User: What is the target?

Expert: It is the plant F-box protein At1g70590, from Pentapetalae, or possibly one domain of it. The site is mostly helical and mixes charged and nonpolar side chains.

User: The target's sequence is: MLFLKWGKRFKHGRGGVKANVDKALDSFLKGAALGSTLAMVDAGLLYWELGNQDEAIVLYLKAAELGDPSGQCNLGISYLQGSPF

The starting binder, a nanobody, is: QVQLVESGGGLVQAGGSLRLSCAASGYTDSLIRMGWFRQAPGKEREGVAAMELILDMALYADSVKGRFTISRDKGKNTVYLQMDSLKPEDTATYYCAAKSKYATSSTDYQWGQGTQVTVSS

Predicted starting complex, target first:
């Protein structure tokens, strides 16, 4: 929960912080490491926007395996354009 | 930024086994993925197996599933590739590869020098 909130603040430059992609990734990935499927999806979306599609797909895959509907949807869409390698 | 050192390649008869290792040193705190690619003469480099470090998740190419196992040493920046039931078509140079969590391209890997695996019939 906390890492997801800070990740969004850094991604968008909100809550008195300057936008910073690396800090957003750090925050989302910390949430993902703790098992947050929402953080996995948000990290995946950010990686997709950056062009690191193989990392995005792996994060969606893990979220989908854990039952997250957004992970399942994004995984399906992303395989139209890339692979986890 | 990081240095990757592969070992464990060699010549083996079909049906045999080899174990590759790759140790990372340098700025390893930012790594999110370590794994193996391979390249046979006249072919493109292809992914074989990878460990997604933050998720502790293994990925495999379809051609090696059930025969190859990737693992990591807890507390070290080392990955291993156990290669069982080897076939002549597995003959290639095997490259360790690592990716930073800050990478902005799917091809933004750091590469080892490679180790030769030759499987004879």
């Amino acid at each position: 929960m906390l890492f997801l909130k800070w990740g969004k603040r850094f991604k968008h430059g909100r809550g008195g912080v300057k936008a910073n992609v690396d800090k957003a990734l750090d925050s989302f990935l910390k949430g993902a490491a703790l098992g947050s499927t929402l953080a996995m999806v948000d990290a995946g979306l950010l990686y997709w926007e950056l062009g690191n599609q193989d990392e995005a797909i792996v994060l969606y895959l893990k979220a989908a395996e854990l039952g997250d509907p957004s992970g399942q949807c994004n995984l399906g869409i992303s395989y139209l354009q890339g692979s986890p390698f | 930024q990081v240095q990757l050192v592969e070992s464990g390649g060699g010549l083996v008869q079909a049906g045999g086994s080899l174990r590759l290792s790759c140790a990372a040193s340098g700025y390893t705190d930012s790594l999110i993925r370590m794994g193996w690619f391979r390249q046979a003469p006249g072919k493109e480099r292809e992914g074989v197996a990878a460990m997604e470090l933050i998720l502790d998740m293994a990925l495999y190419a379809d051609s090696v599933k059930g025969r190859f196992t990737i693992s990591r040493d807890k507390g070290k920046n080392t990955v291993y590739l156990q290669m069982d039931s080897l076939k002549p078509e597995d003959t290639a140079t095997y490259y360790c590869a690592a990716k930073s969590k800050y990478a902005t391209s799917s091809t933004d890997y750091q590469w080892g020098q490679g180790t030769q695996v030759t499987v004879s019939s």

How do they meet?

Expert: Numbering each chain sequentially, CDR1 faces target Asp54 and Glu55, CDR2 covers the area around target Val58, and CDR3 reaches target Asp26 and Asn52. Every structure and binding effect here is computed rather than measured.

User: How would serine in place of Ile32 and tyrosine in place of Met57 change the nanobody's interaction with the target?

Expert: They are predicted to strengthen it, so this becomes the running best. Ser32 gives up packing against target Leu29 and Tyr47. Tyr57 keeps methionine's contacts with target Leu61 and Lys62, adds Val58 and hydrogen-bonds to Glu65. The broad ring may outweigh the loss, though neither substitution is tested alone.

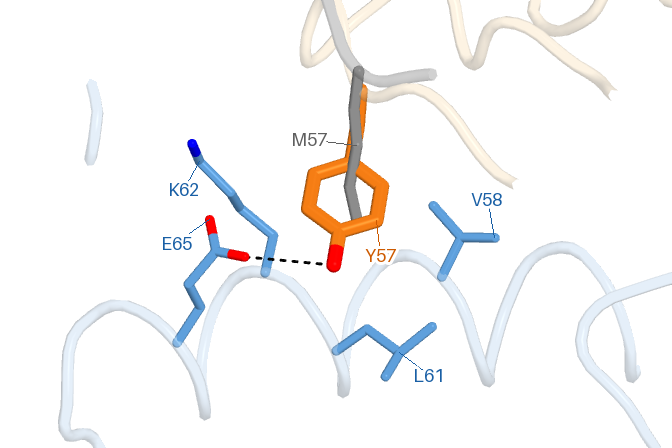
Tyrosine (orange) in place of Met57 (gray), with target Val58, Leu61, Lys62 and Glu65 (blue). Each close-up shows one of several predicted models, with close polar atoms joined by dashes; the text goes by what most predictions agree on, which may be fewer bonds.

User: Are histidine in place of Leu59 and isoleucine in place of Thr104 expected to increase the binder's affinity?

Expert: No; a decrease is expected. The more polar histidine loses leucine's contact with target Val58, and Ile104 only grazes target Leu50, where threonine packed.

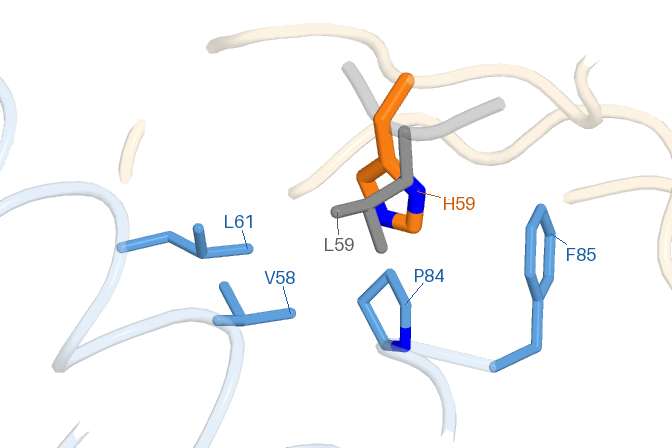
Histidine in place of binder Leu59, near target Val58, Pro84 and Phe85.

User: Leucine in place of Glu52, valine in place of Lys101: keep or toss?

Expert: Toss; predicted binding worsens. Leu52 removes a negative charge beside target Glu55, but Val101 cannot form lysine's salt bridge to target Asp26, which may cost more.

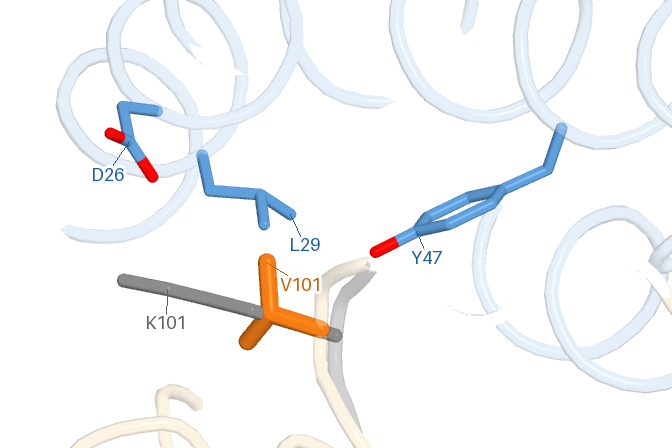
Valine in place of Lys101, near target Asp26, Leu29 and Tyr47.

User: Could valine in place of Leu55 and tyrosine in place of Leu59 boost the nanobody's binding?

Expert: No, they are predicted to reduce it. Both keep the same target partners, so their own contacts don't explain this. Elsewhere, binder Tyr57 loses its hydrogen bond to target Glu65.

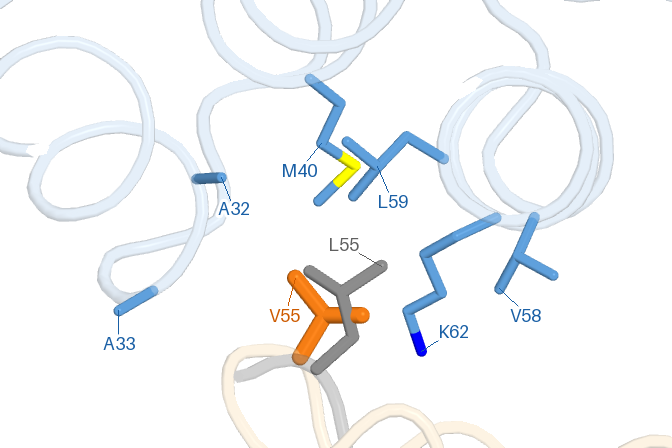
Valine in place of Leu55, near target Ala32, Met40, Leu59 and Lys62.

User: How would histidine in place of Glu52 and phenylalanine in place of Leu59 change the binder's hold?

Expert: They are expected to strengthen it, and both join the running best. His52 hydrogen-bonds to target Glu55, where glutamate faced a like charge. Phe59 keeps leucine's contacts with target Val58, Pro84 and Phe85, and binder Phe37 now meets Phe85 too. Less repulsion and fuller nonpolar packing may both contribute.

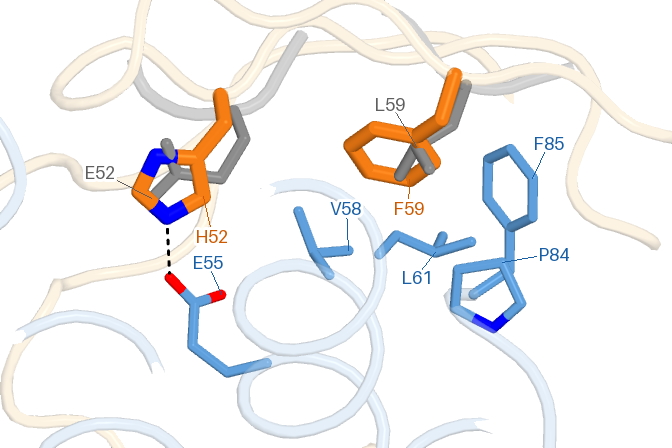
Histidine in place of Glu52 and phenylalanine in place of binder Leu59, near target Glu55, Val58 and Phe85.

User: Should serine in place of Phe59 and threonine in place of Ser106 increase affinity?

Expert: No; a large decrease is expected. Ser59 hydrogen-bonds to the backbone of target Pro84 but no longer covers Val58 and Phe85, probably a poor trade. Thr106 rests against target Asp54, as serine did.

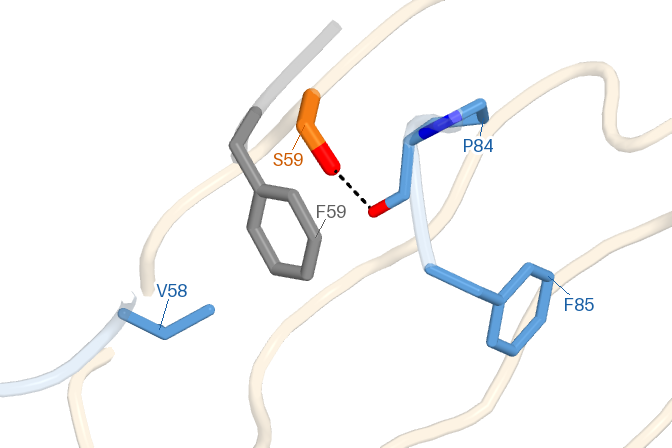
Serine in place of Phe59, near target Val58, Pro84 and Phe85.

User: Leucine in place of Phe59, arginine in place of Lys99: keep or toss?

Expert: Toss; modelled binding worsens. Arg99 keeps lysine's links to target Asn52 and Asp54 and adds a salt bridge to Glu55. However, binder positions 59 and 37 both lose target Phe85, suggesting that aromatic packing matters there.

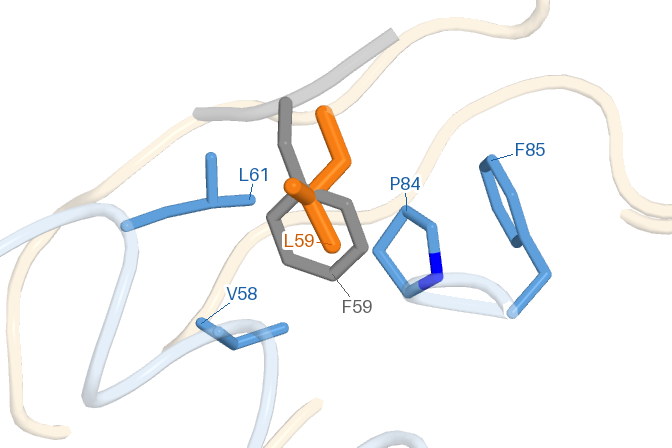
Leucine in place of Phe59, near target Val58, Pro84 and Phe85.

User: Could glycine in place of Arg33 and proline in place of Leu55 boost binding?

Expert: No, predicted binding falls sharply, and the complex cannot be modelled reliably. Glycine cannot supply arginine's salt bridges to target Asp54 and Glu55, and proline may distort CDR2. Either could be responsible.

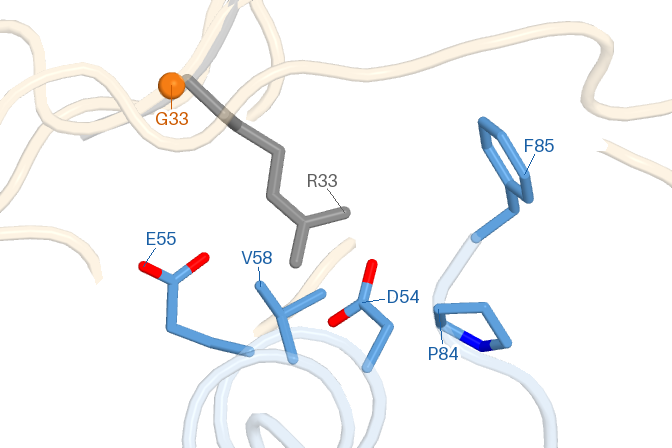
Glycine in place of Arg33, overlaid on the earlier pose, near target Asp54, Glu55 and Pro84.

User: How would aspartate in place of Ser105 and leucine in place of Tyr109 change the interaction?

Expert: They are predicted to weaken it greatly. Leu109 reaches target Phe85 but lacks the hydroxyl to bond with Asp54. Asp105 loses serine's faint contact with target Gly51 and Asn52, and its charge may suit this acidic area poorly.

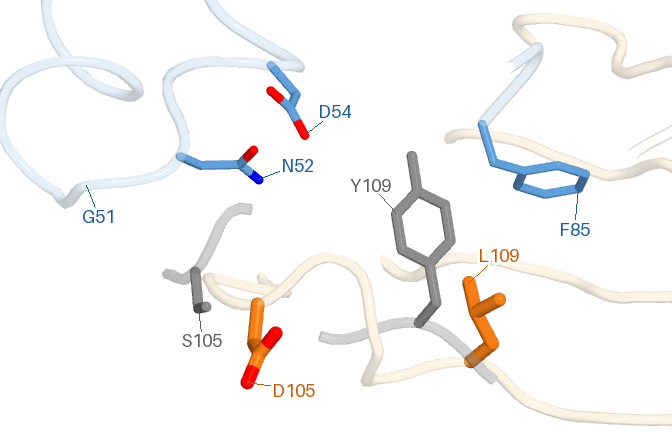
Aspartate in place of Ser105 and leucine in place of Tyr109, near target Asn52, Asp54 and Phe85.

User: Are arginine in place of Tyr57 and glutamate in place of Lys101 expected to raise affinity?

Expert: No; a steep drop is expected, with no trustworthy placement of the binder. The old contacts suggest repulsion: Arg57 would lie near target Lys62, and Glu101 near target Asp26.

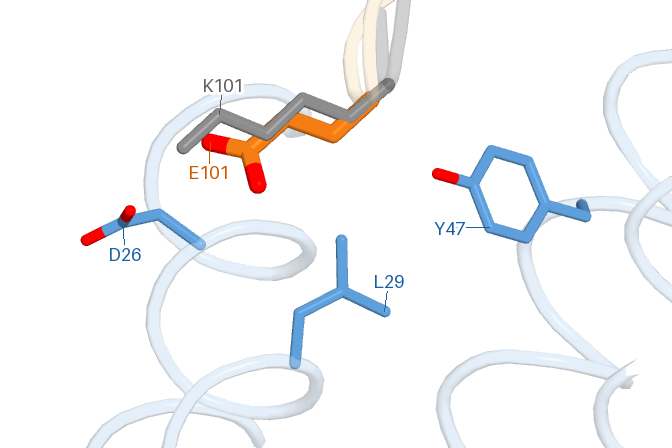
Glutamate in place of Lys101, near target Asp26, Leu29 and Tyr47.

User: Valine in place of Tyr102, threonine in place of Ser106: keep or toss?

Expert: Either; predicted binding is about the same, so the running best stands. Val102 loses tyrosine's hydrogen bond to target Asp26, and Thr106 leaves target Asp54. Binder Tyr109 also loses its bond to Asp54, so these contacts seem dispensable here.

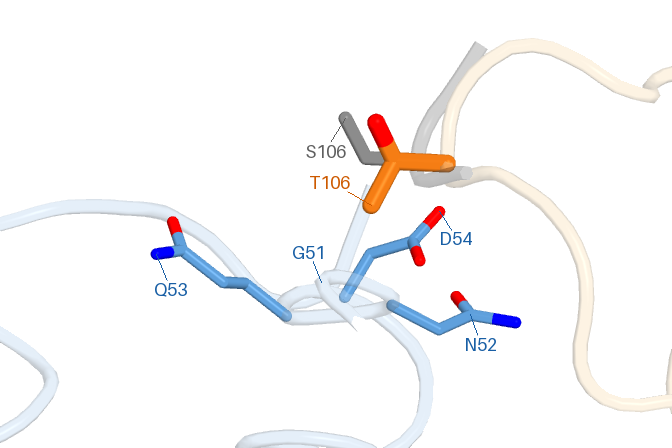
Threonine in place of Ser106, near target Asn52 and Asp54.

User: Could phenylalanine in place of Leu55 and glycine in place of Thr104 boost binding?

Expert: No, a reduction is predicted. Like leucine, Phe55 touches target Ala32, Met40, Leu59 and Lys62, though perhaps with a poorer fit. Glycine may loosen CDR3, which loses hydrogen bonds to target Asn52 and Asp54.

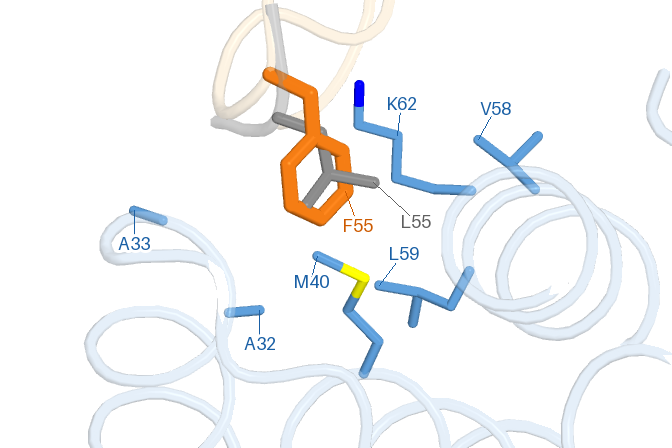
Phenylalanine in place of Leu55, near target Ala32, Met40, Leu59 and Lys62.

User: How would phenylalanine in place of Leu55 affect the interaction alongside asparagine in place of Ala103?

Expert: The pair is predicted to weaken it greatly. Phe55 keeps leucine's partners, and Asn103 keeps the backbone hydrogen bond to target Asn52, so the contacts leave this unexplained. Both trials with Phe55 fare worse, hinting that the ring fits poorly.

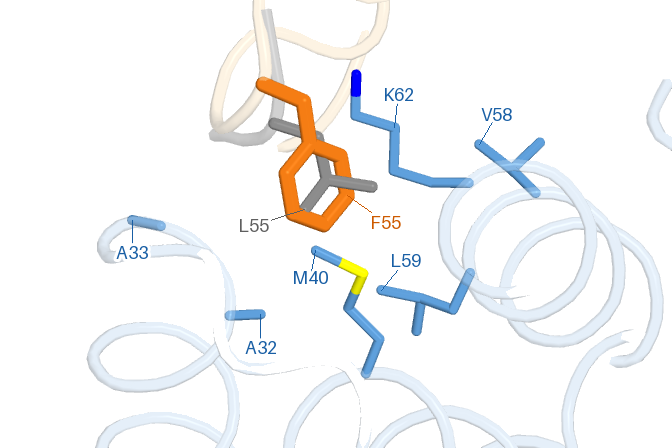
Phenylalanine in place of Leu55, beside target Ala32, Met40, Leu59 and Lys62.

User: Are glycine in place of Ala50 and glycine in place of Ser106 expected to increase affinity?

Expert: Yes, an increase is expected, and both enter the running best. Position 50 still only brushes target Phe85, while Gly106 gives up contact with target Asp54. The backbone of binder Ala103 switches its hydrogen bond from target Asn52 to Asp22. Glycine may let CDR3 settle differently, but the contacts give no clear cause.

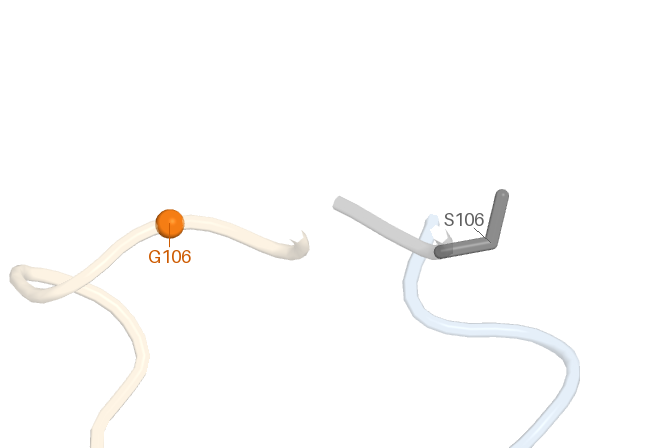
Glycine in place of Ser106, with the old binder overlaid on the new pose and no target residue close enough to draw.

User: Tyrosine in place of Leu55, phenylalanine in place of Tyr57: keep or toss?

Expert: Toss; predicted binding is far worse, and no dependable complex emerges. Tyr55 may be too bulky for leucine's spot by target Ala32 and Met40, while Phe57 lacks tyrosine's hydroxyl.

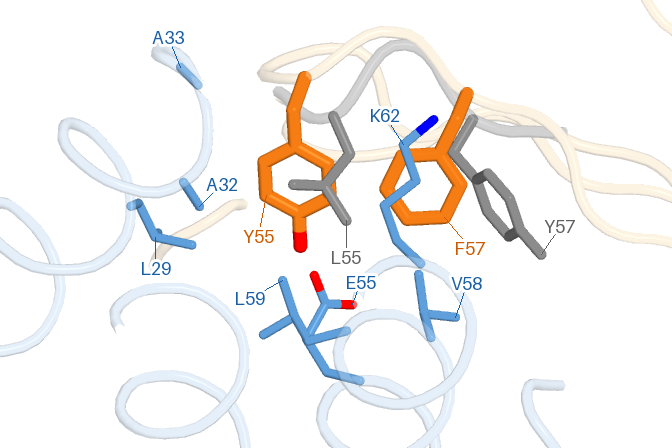
Tyrosine in place of Leu55 and phenylalanine in place of Tyr57, near target Ala32, Val58 and Lys62.

User: Could asparagine in place of Leu55, with phenylalanine in place of Tyr57, boost binding?

Expert: No, a large reduction is predicted, again without a reliable structure. Polar asparagine probably suits leucine's largely nonpolar surroundings poorly, but Phe57 appears in both trials and could share the blame.

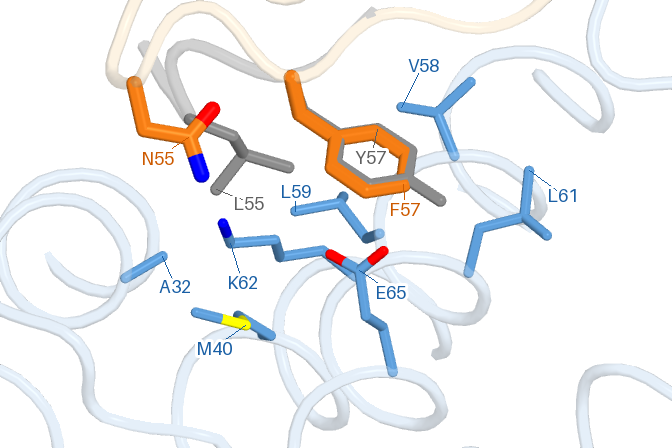
Asparagine in place of Leu55 and phenylalanine in place of Tyr57, overlaid on the earlier pose, near target Met40, Val58 and Lys62.

User: Which design comes out best overall?

Expert: The best carries Ser32, Gly50, His52, Tyr57, Phe59 and Gly106: QVQLVESGGGLVQAGGSLRLSCAASGYTDSLSRMGWFRQAPGKEREGVAGMHLILDYAFYADSVKGRFTISRDKGKNTVYLQMDSLKPEDTATYYCAAKSKYATSGTDYQWGQGTQVTVSS

It is predicted to bind far better than the start, with a confidently modelled interface.

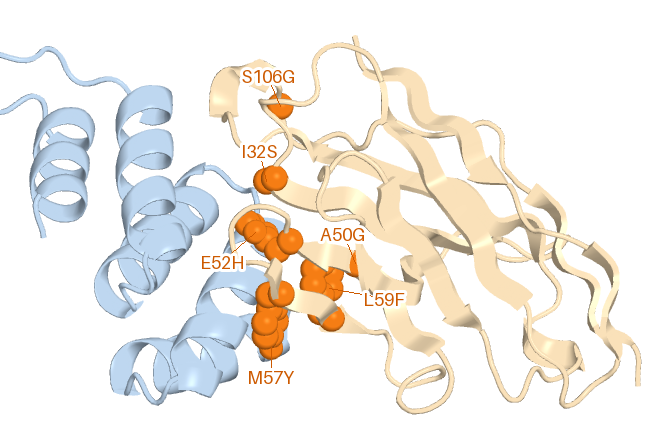
The final complex, with the target pale blue, the binder pale orange and side chains that differ from the start as orange spheres.

User: What does this target want from a binder?

Expert: The predictions favor positive charges and hydrogen-bond donors facing its acidic residues: binder Arg33 at target Asp54 and Glu55, binder Lys99 at target Asp54, binder Lys101 at target Asp26, and binder Ser32 and His52 at target Glu55.

They also favor nonpolar packing from CDR2: Leu55 against target Ala32 and Met40, Tyr57 against target Val58 and Leu61, and Phe59 against target Pro84 and Phe85. Glycine suits binder positions 50 and 106.

In the binder, they disfavor removing the charge at 33 or 101, replacing leucine at 55, or putting a small or polar residue at 59. Since every trial pairs two substitutions, these single-position preferences remain inferences.